Scientist: The target is a DUF1579 domain-containing protein from a Gemmatimonadota bacterium: MSRRVEGQKPIRWMVSRVAMAFFVPLAAAGQETSPGFPVSSALQPEARQFDFWVGEWDVTLRVRQNDGSWADQHQAVAHVYPILNGKAVLELWSEDRIQGIKGFSVRSFDPQSDEWVLWLNWPQPNQAILGRLTGRFRHGRGEFFSEFPGQDGETVRARYTFSDVAPDRLRWDDAYSRDGGETWSHNWIMEFSRRAAVPSLTPGQADVPTFHDGTRCDAPEFRAYEFLEGRHSGQVEAGGQGAVTITGHRILDGCGLVTFAGTDGESASAWGFSHINWAAPLGQFELLTLTFQPGTPIRRFVTTDPDRLMFYEQPAPQSPADADSGLDRFRVEPLDGGGFLWVHETPSDGGWAPVWQARFPGA

The starting minibinder is: MSEYEEYMKQAEMFLKVAKEEEPNLNKSQLEFLLEQFSKAAPKDYPRGMSDEELEKAVRKHFPHLMKFLREHYK

A model of the two together, with the target as the first chain:
Amino acid sequence: MSRRVEGQKPIRWMVSRVAMAFFVPLAAAGQETSPGFPVSSALQPEARQFDFWVGEWDVTLRVRQNDGSWADQHQAVAHVYPILNGKAVLELWSEDRIQGIKGFSVRSFDPQSDEWVLWLNWPQPNQAILGRLTGRFRHGRGEFFSEFPGQDGETVRARYTFSDVAPDRLRWDDAYSRDGGETWSHNWIMEFSRRAAVPSLTPGQADVPTFHDGTRCDAPEFRAYEFLEGRHSGQVEAGGQGAVTITGHRILDGCGLVTFAGTDGESASAWGFSHINWAAPLGQFELLTLTFQPGTPIRRFVTTDPDRLMFYEQPAPQSPADADSGLDRFRVEPLDGGGFLWVHETPSDGGWAPVWQARFPGA
Amino acid sequence: MSEYEEYMKQAEMFLKVAKEEEPNLNKSQLEFLLEQFSKAAPKDYPRGMSDEELEKAVRKHFPHLMKFLREHYK
């Protein structure tokens, strides 16, 4: 009775025994544990600090009540995307109570300030500009801050905390201090439980979760940027060369639109990201934008012109009055016969010069 | 009243008070102030305030918003 013991051994690399002896060091060099999505080798190591959050999550939300109790529990879902080859992390969030209030946030590490910068918006068009927090991770705990004046004149410090981080769970909470950090009042606690692997951001797939596809914001101003929805193929005309694809997705139940710029297939968000919304209280459109280039920050632009979408950069709050002379503009210009231009410009000799421009000729 | 309608009421009152108290604010300064107001409003402004109650609250708050602007926007 013969045994079948025969198999053609494949050519084995000389990695078998030596690689096992140096298993950890070789796995740590240049080919770190794969996060399951593209990561640019040009990024600072700190840019990896939000990788743990990428994926789909079930969320149990607890809200502090006026009497100090934690009686209310709600369910929510978060879809967290890596964009720009790992430079930034995008969150889309939906609470399941009431009208399905939706949230958007994006964060990127800024090597100049050595901090993460978080921008967030809700389908509550009650903010003229997006909310902004800054902070960092230390010892596996992320803390992010903003400040604002309370009604009685005290400085209120908001703190968002990511803690208890594990592969399949984490906690987020927010807290507020009115006494310089001596005491903190908690507001929300969110317990995250991982659902699924990273959602794809490829142009040929449903890259944005359907729970953000409602139609709450359907007034004419929200339609001014609807021509950006879907997949658009174009050519770079300045600041680079070659083909480009822009893919637009309506989010926040129609109140906002995110766009991804890249190439077809696995690179759909590799080059650029934007978010456009209508900020009704000031009668203006807001554009957040971020590019792949290391060290570039998230930038904010505004316009009141729905027909041209000619966005002018707004300076940071502490900028000098003459910062206007160095500020850029960003335009998304419809073309005769369909299509559009997508242009980033900088001031030059009394006019404007393109930093980057692409033409999308239409169907 | 929806959260959007509540915010719009609050924002309109803020803009009214800002125009009356500081008519020379430029757009960027006004946006900064509105951002700070919007961060505070969910914490400091009860829902369902009458117009009179809201105006009184916003006028109380406004000098502190201006102080914050001067300290962080200069």
């Amino acid at each position: 009775m013969s045994r079948r013991v025969e198999g053609q051994k494949p050519i084995r690399w000389m990695v078998s025994r030596v690689a096992m002896a140096f298993f950890v060091p070789l796995a740590a060099a240049g080919q770190e544990t794969s996060p399951g999505f593209p990561v640019s080798s040009a990024l600072q190591p700190e840019a990896r600090q939000f990788d743990f959050w990428v994926g789909e999550w079930d969320v149990t939300l607890r809200v502090r009540q006026n009497d100090g109790s934690w009686a209310d529990q709600h369910q929510a879902v978060a879809h967290v995307y890596p964009i720009l080859n790992g430079k930034a992390v995008l969150e889309l969030w939906s609470e399941d109570r009431i009208q399905g209030i939706k949230g958007f946030s994006v964060r990127s590490f800024d090597p100049q300030s050595d901090e993460w910068v978080l921008w967030l918006n809700w389908p509550q068009p009650n903010q003229a500009i997006l909310g902004r927090l800054t902070g960092r991770f230390r010892h596996g705990r992320g803390e992010f801050f903003s400040e604002f004046p309370g009604q009685d004149g005290e400085t209120v410090r908001a703190r968002y905390t990511f803690s208890d981080v594990a592969p399949d769970r984490l906690r987020w909470d927010d807290a507020y201090s009115r006494d310089g950090g001596e005491t903190w009042s908690h507001n929300w606690i969110m317990e995250f439980s991982r659902r699924a692997a990273v959602p794809s951001l490829t142009p040929g797939q449903a890259d944005v979760p359907t729970f953000h596809d409602g139609t709450r914001c359907d007034a004419p101003e929200f339609r001014a940027y609807e021509f950006l929805e879907g997949r658009h193929s174009g050519q770079v005309e300045a600041g680079g060369q070659g083909a480009v694809t822009i893919t637009g997705h309506r989010i926040l139940d129609g109140c906002g639109l995110v766009t991804f710029a890249g190439t077809d297939g696995e690179s759909a968000s590799a080059w650029g990201f934007s978010h456009i919304n209508w900020a009704a209280p000031l009668g203006q459109f807001e554009l957040l934008t971020l590019t792949f280039q290391p060290g570039t920050p998230i930038r904010r632009f505004v316009t009141t012109d729905p027909d041209r979408l000619m966005f002018y950069e707004q300076p940071a709050p502490q900028s000098p009055a003459d910062a206007d002379s160095g500020l850029d503009r960003f335009r998304v210009e419809p073309l005769d016969g369909g299509g559009f231009l997508w242009v980033h410009e900088t001031p030059s000799d009394g006019g404007w010069a393109p930093v980057w421009q692409a033409r999308f000729p239409g169907a | 009243m929806s959260e959007y309608e509540e915010y719009m009421k609050q924002a309109e009152m803020f803009l009214k008070v800002a125009k009356e108290e500081e008519p020379n604010l430029n757009k960027s300064q006004l946006e900064f102030l509105l951002e700070q107001f919007s961060k505070a409003a969910p914490k400091d402004y009860p829902r369902g305030m009458s117009d009179e109650e809201l105006e009184k609250a916003v006028r109380k708050h406004f000098p502190h918003l201006m102080k914050f602007l001067r300290e962080h926007y200069k």

Colleague: Every structure and outcome here is computed, with no experimental measurement behind it.

Scientist: The first candidate is Ala40→Trp/Asp44→Gln/Glu71→Asn/His72→Thr. In the binder's second helix, Ala40 rests on the target's Phe148, while Asp44 hydrogen-bonds to its Gln151 and forms a salt bridge with its Arg178. The other two make little or no contact. How does it compare with the start?

Colleague: It is predicted to bind far worse, with no reliable bound arrangement. Tryptophan may overcrowd alanine's small space, and glutamine gives up the charge pairing, but these effects can't be separated.

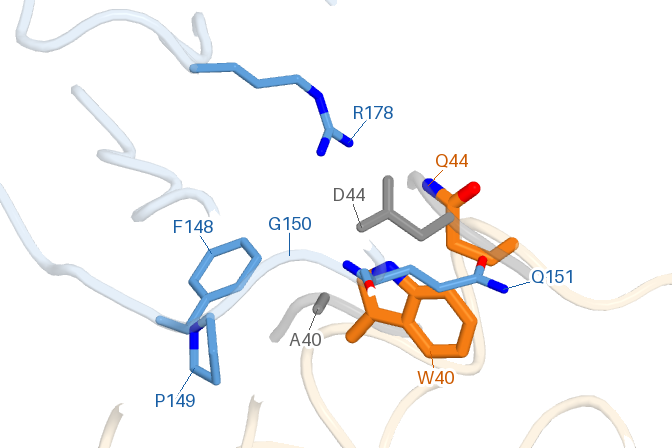
Asp44→Gln and Ala40→Trp near the target's Phe148, Gln151 and Arg178, with old side chains gray, new ones orange and target residues blue. Dashes in these pictures mark polar contacts in a single prediction; a bond that most other predictions lack is treated as absent in the text.

Scientist: How would you classify Gln36→Asn/Tyr45→Ile/Ala57→Val? Gln36 lies against the target's Pro149, the loop residue Tyr45 against its Gln151, and Ala57 just brushes that same glutamine.

Colleague: As strongly affinity-reducing in the prediction, with no clear docking position. Shorter side chains at 36 and 45 may no longer reach the target, and valine suits a helix less well than alanine.

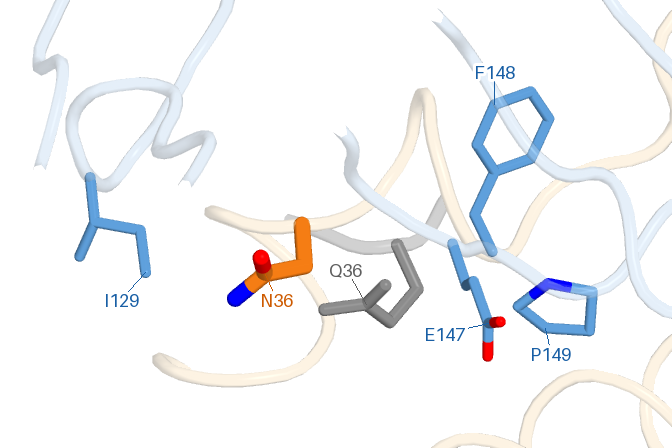
Gln36→Asn, overlaid on the earlier design's pose, near the target's Phe148 and Pro149.

Scientist: Will the target be held less tightly after Tyr7→Asn/Glu31→Leu/Phe68→Arg? These span all three binder helices. Tyr7 touches the target's Asn126 and Pro281, Glu31 its Leu282, Gln284 and Arg300, and Phe68 its Glu147, Phe148 and Pro149.

Colleague: Yes, much less tightly, the model predicts, and the binder's placement becomes uncertain. Losing two aromatic rings and a salt bridge together plausibly removes too much support.

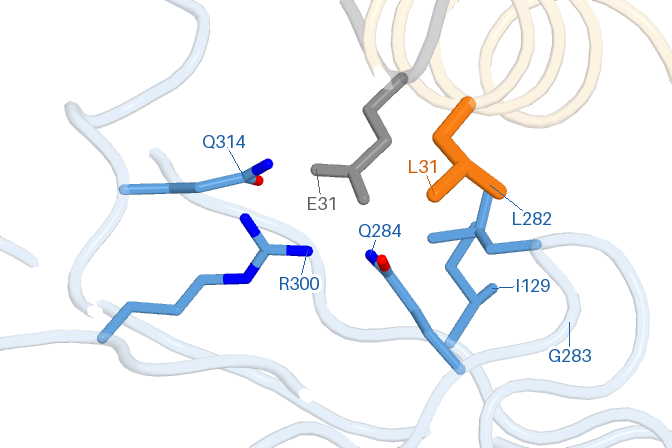
Glu31→Leu near the target's Leu282, Gln284 and Arg300.

Scientist: Is Tyr4→Ile/Glu71→Pro bad news for binding? Tyr4 only grazes the target's Pro125 and Ala280, and Glu71 has no lasting contact.

Colleague: Yes, very bad news computationally, as no convincing complex emerges. The contacts don't explain it, though proline might disrupt the binder's third helix.

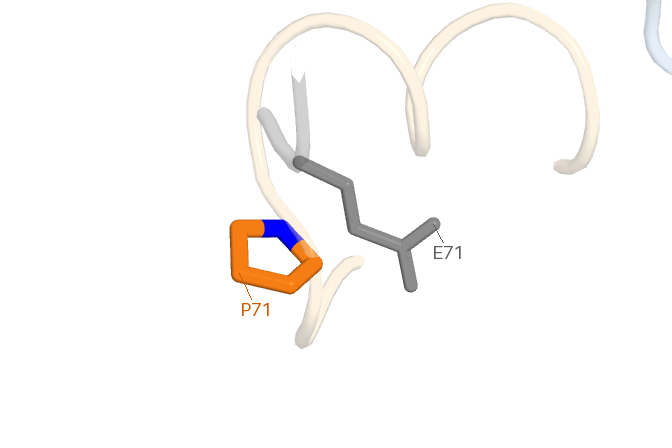
Glu71→Pro, overlaid on the earlier design's pose, with no target residue close enough to draw.

Scientist: Would Ala11→Pro/Lys39→Glu/Lys60→Met give a firmer hold? Ala11 sits against the target's Pro281, Lys39 lies on its Phe148, and Lys60 pairs with its Asp152.

Colleague: No, the expected hold is far weaker, with no dependable binding position. A proline within the first helix, a reversed charge and a lost salt bridge could each contribute. The starting sequence remains the best design so far.

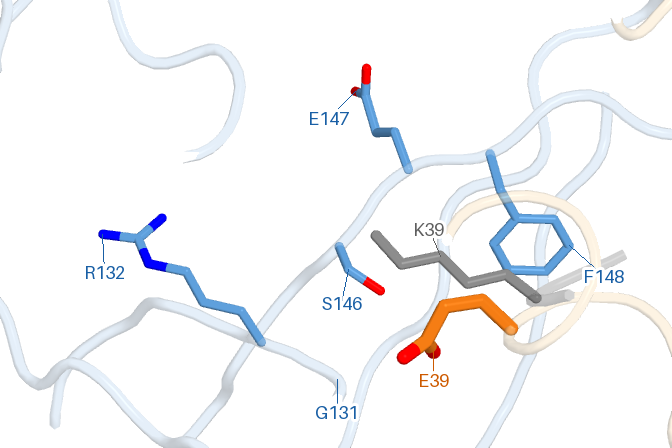
Lys39→Glu near the target's Arg132, Ser146 and Phe148.

Scientist: How does Lys43→Leu/His64→Tyr compare? Lys43, on the second helix, touches the target's Tyr176, and His64, on the third, its Asp152 and Gly153.

Colleague: It is predicted to bind far better and becomes the best design so far. Leu43 contacts both Phe148 and Tyr176 of the target, Tyr64 keeps the histidine's partners, and the binder's Leu34 now reaches the target's Ile129. Leucine probably suits those two aromatic rings better than a charged lysine does, though neither mutation is tested alone.

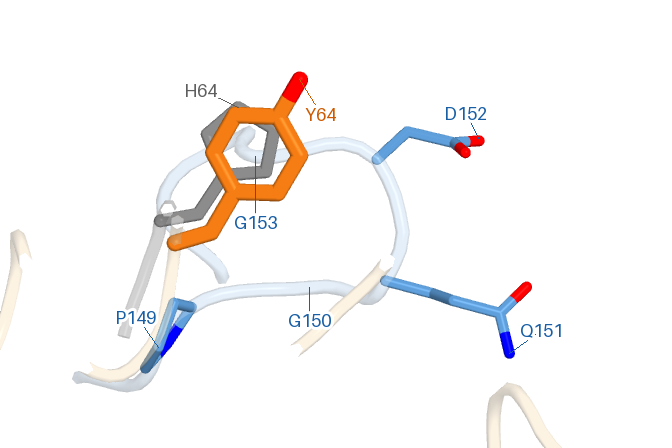
His64→Tyr near the target's Gln151, Asp152 and Gly153.

Scientist: Building on that, how would you classify Tyr7→Arg/Glu31→Phe/Asp44→Gly/Tyr64→Leu? Tyr7 now touches the target's Pro125 and Gln127. Glu31 and Asp44 pair with its Arg300 and Arg178, and Tyr64 covers its Asp152 and Gly153.

Colleague: As sharply affinity-reducing in the model, which cannot place the binder with confidence. Two salt bridges and two existing ring contacts go at once, and glycine may loosen the helix, so no single cause stands out.

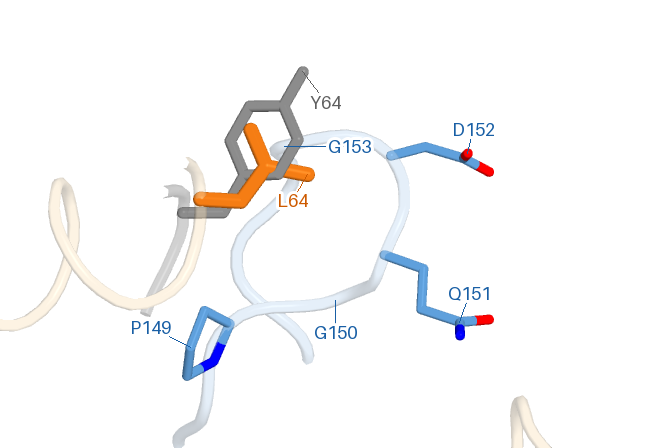
Tyr64→Leu near the target's Asp152 and Gly153.

Scientist: Does Glu35→Asp/Leu43→Gln/Ala57→Lys loosen the grip? Glu35 touches the target's Ile129, Leu43 its Phe148 and Tyr176, and Ala57 is at the fringe of its Gln151.

Colleague: Yes, the predicted grip is much looser. Asp35 and Lys57 keep similar contacts, but Gln43 retains only the tyrosine. The target's Gln151 also loses its hydrogen bonds to the binder's Asp44, while gaining others from Tyr45 and His61. A polar side chain beside the aromatic pair is a plausible culprit.

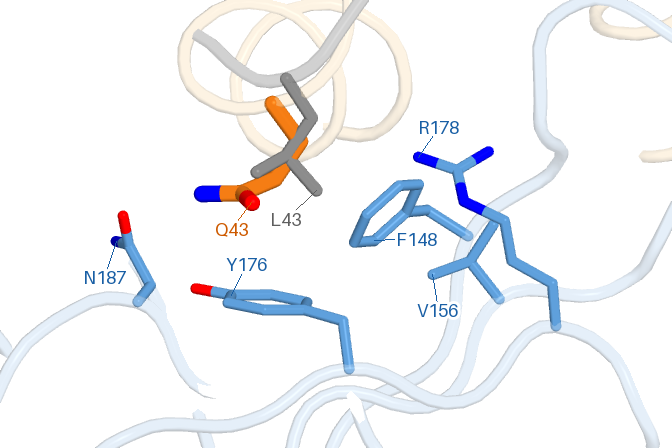
Leu43→Gln near the target's Phe148 and Tyr176.

Scientist: Is Glu3→Asp/Glu12→Asn bad news? Both sit in the first helix, where Glu3 skims the target's Gln124 and Glu12 has no regular partner.

Colleague: Neither good nor bad: predicted binding is about the same, so it isn't kept. Asp3 settles against that glutamine and Asn12 stays free. These positions seem peripheral.

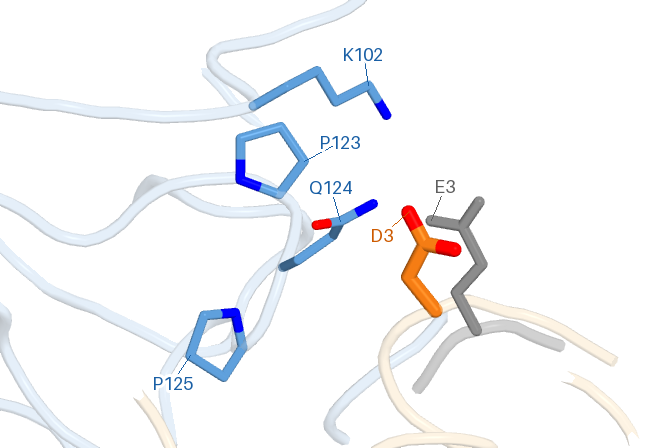
Glu3→Asp near the target's Gln124 and Pro125.

Scientist: Would Glu31→Met/Tyr64→His hold on more firmly? Glu31 touches the target's Leu282 and pairs with its Arg300, but lies near its like-charged Glu286. Tyr64 still covers its Asp152 and Gly153.

Colleague: No, about as firmly in the prediction, and it isn't adopted. Met31 lies against the target's Leu282, Arg300, Val302 and Gln314, while the binder's Glu35 takes over the salt bridge. His64 keeps the same partners. That hints that Leu43 drove the earlier gain, although Met31 could be masking a loss.

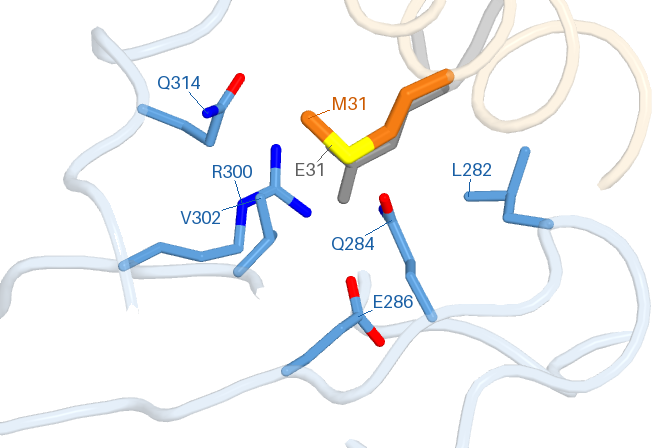
Glu31→Met near the target's Leu282, Arg300, Val302 and Gln314.

Scientist: How does Glu3→Asp/Lys27→Gln/Gln36→Arg compare with the best design so far? Glu3 skims the target's Gln124, Lys27 hydrogen-bonds to the backbone of its Leu282, and Gln36 lies on its Phe148 and Pro149.

Colleague: It is predicted to bind better, and all three mutations carry forward. Gln27 keeps the backbone bond and adds one to the target's Gln284, while Asp3 and Arg36 have unchanged partners. The binder's Lys39 gains hydrogen bonds to the target's Ser146 and Arg132 backbone, though Asp44 loses one to its Gln151. The added bonds may account for the gain.

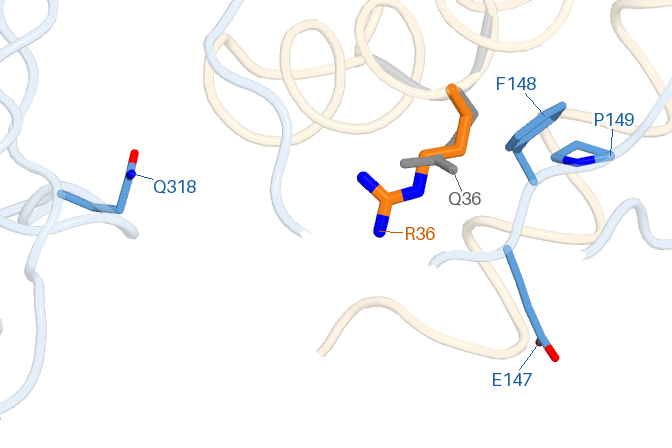
Gln36→Arg near the target's Phe148 and Pro149.

Scientist: How would you classify Ser28→Glu/Glu31→Tyr/Pro42→Ala/Leu65→Val? Ser28 is only just within reach of the target's Gln314 and Pro315. Glu31 engages its Leu282, Gln284, Gln314 and Arg300. Pro42 has no steady partner, and Leu65 touches the target's Pro149.

Colleague: As affinity-enhancing by prediction, making it the best design so far. Glu28 now pairs with the target's Arg300. Tyr31 rests on its Ile129, Leu282 and Arg300 and hydrogen-bonds to its Leu130 backbone. Val65 keeps its contact, and Ala42 makes none but may steady the helix. Lys39 and Asp44 each lose a bond to the target's backbone. Moving the acid to 28 probably preserves the salt bridge while letting a ring fill a partly hydrophobic site.

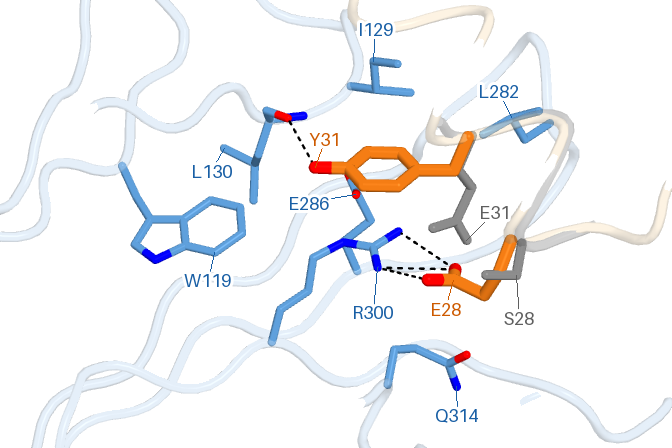
Glu31→Tyr and Ser28→Glu near the target's Ile129, Leu130, Leu282 and Arg300.

Scientist: Will binding weaken after Glu35→Asp/Tyr64→Phe? Glu35 touches the target's Ile129 and Gly131, and Tyr64 its Gln151, Asp152 and Gly153.

Colleague: No, computed binding is comparable, and the candidate is set aside. Phe64 keeps those contacts, suggesting the hydroxyl is dispensable. Asp35 mostly withdraws, and the binder's Lys39 loses its bond to the target's Ser146, with little apparent cost.

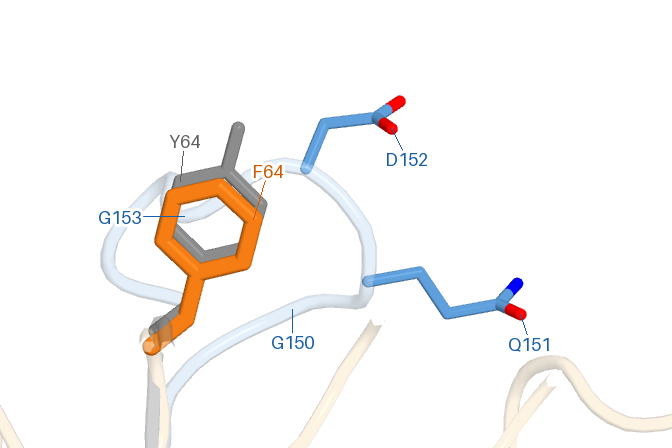
Tyr64→Phe near the target's Gln151, Asp152 and Gly153.

Scientist: Is Tyr31→Arg/Glu35→Val/Lys39→Asn/Ala42→Gly bad news? Along the second helix, Tyr31 occupies the site by the target's Leu130 and Leu282, Glu35 touches its Ile129 and Gly131, and Lys39 its Ser146 and Phe148. Ala42 is free.

Colleague: It is neutral in the prediction, so nothing carries forward. Arg31 keeps the bond to the target's Leu130 backbone and pairs with its Glu286, perhaps offsetting repulsion from its Arg300. Asn39 still touches the target's Phe148, while Val35 and Gly42 make only glancing contact.

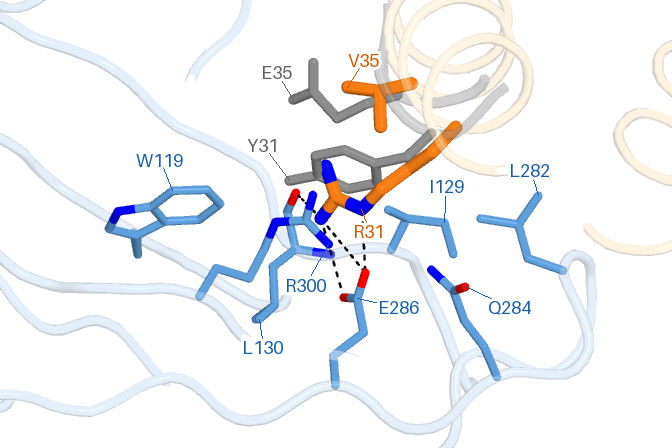
Tyr31→Arg and Glu35→Val near the target's Ile129, Leu130, Glu286 and Arg300.

Scientist: Would Gln27→Leu/Tyr31→Asp/Ala40→Asp/Asp44→Gln tighten the hold? Gln27 hydrogen-bonds to the target's Leu282 and Gln284, and Tyr31 to its Leu130. Ala40 rests on its Phe148, and Asp44 pairs with its Arg178.

Colleague: No, the modelled hold is far weaker, and no trustworthy complex forms. Leucine cannot make glutamine's side-chain bonds, the Asp44 salt bridge is gone, and the new aspartates would put charge against hydrophobic surfaces. Any of these could matter.

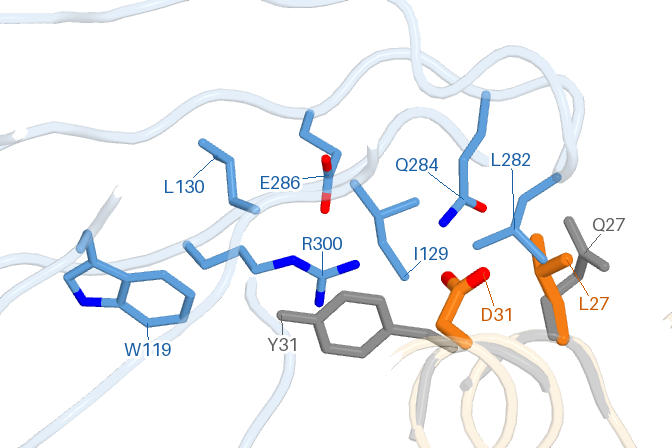
Tyr31→Asp and Gln27→Leu, overlaid on the earlier design's pose, near the target's Leu130, Leu282 and Gln284.

Scientist: How does Lys39→Glu/Leu43→Val/Phe68→Thr compare? All three touch the target's Phe148. Lys39 also bonds to its Ser146, Leu43 touches its Tyr176, and Phe68 its Glu147 and Pro149.

Colleague: It is predicted to bind far worse. Glu39 and Val43 keep their partners, but Thr68 reaches only the proline. Farther away, the binder's Glu28 loses its salt bridge and Tyr31 its backbone bond. Smaller side chains around the target's Phe148 may unsettle the whole interface.

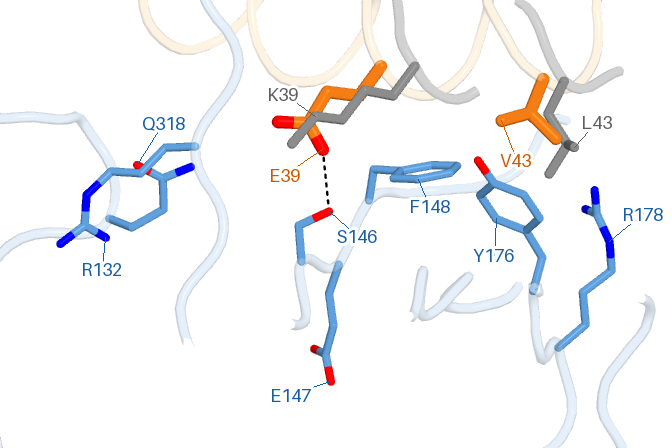
Lys39→Glu and Leu43→Val near the target's Ser146, Phe148 and Tyr176.

Scientist: Which design is best overall?

Colleague: The one combining Lys43→Leu/His64→Tyr, Glu3→Asp/Lys27→Gln/Gln36→Arg and Ser28→Glu/Glu31→Tyr/Pro42→Ala/Leu65→Val. It is predicted to bind far better than the start, with a confidently modelled interface: MSDYEEYMKQAEMFLKVAKEEEPNLNQEQLYFLLERFSKAAALDYPRGMSDEELEKAVRKHFPYVMKFLREHYK

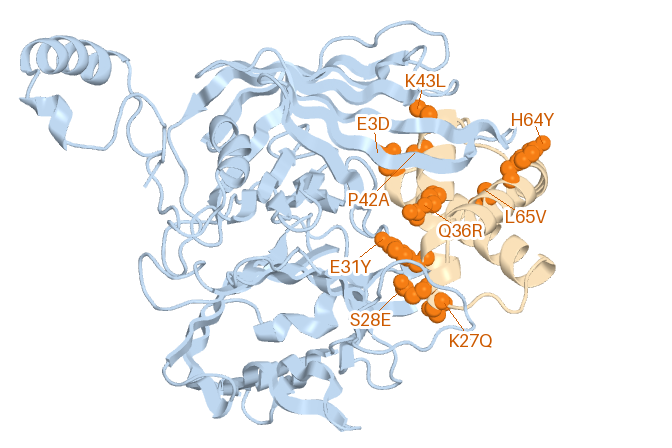
The final complex, with the target pale blue, the binder pale orange and side chains that differ from the start as orange spheres.

Scientist: What does this target want from a binder?

Colleague: The predictions favor covering two patches. Around the target's Phe148, Pro149 and Tyr176, they favor leucine at binder position 43, a small residue at 40, a long side chain at 36 and an aromatic ring at 68. Nearby, they favor a ring at 64 over the target's Asp152 and Gly153, and an acid at 44 for its Arg178.

At the target's Ile129, Pro281 and Leu282, they favor nonpolar contacts from binder positions 8, 11, 15 and 34, with tyrosines at 4 and 7 alongside. Position 27 suits a hydrogen-bonding glutamine, 28 an acid facing the target's Arg300, and 31 a large side chain that reaches its Leu130 backbone, such as tyrosine or arginine. Binder positions 3, 12 and 35 appear more forgiving.

The predictions argue against new helix prolines, acids at 39 or 40, bulk at 40, smaller or polar replacements for Leu43, and losing Asp44 or the rings at 7 and 68. Because the mutations come in groups, each of these preferences is an inference.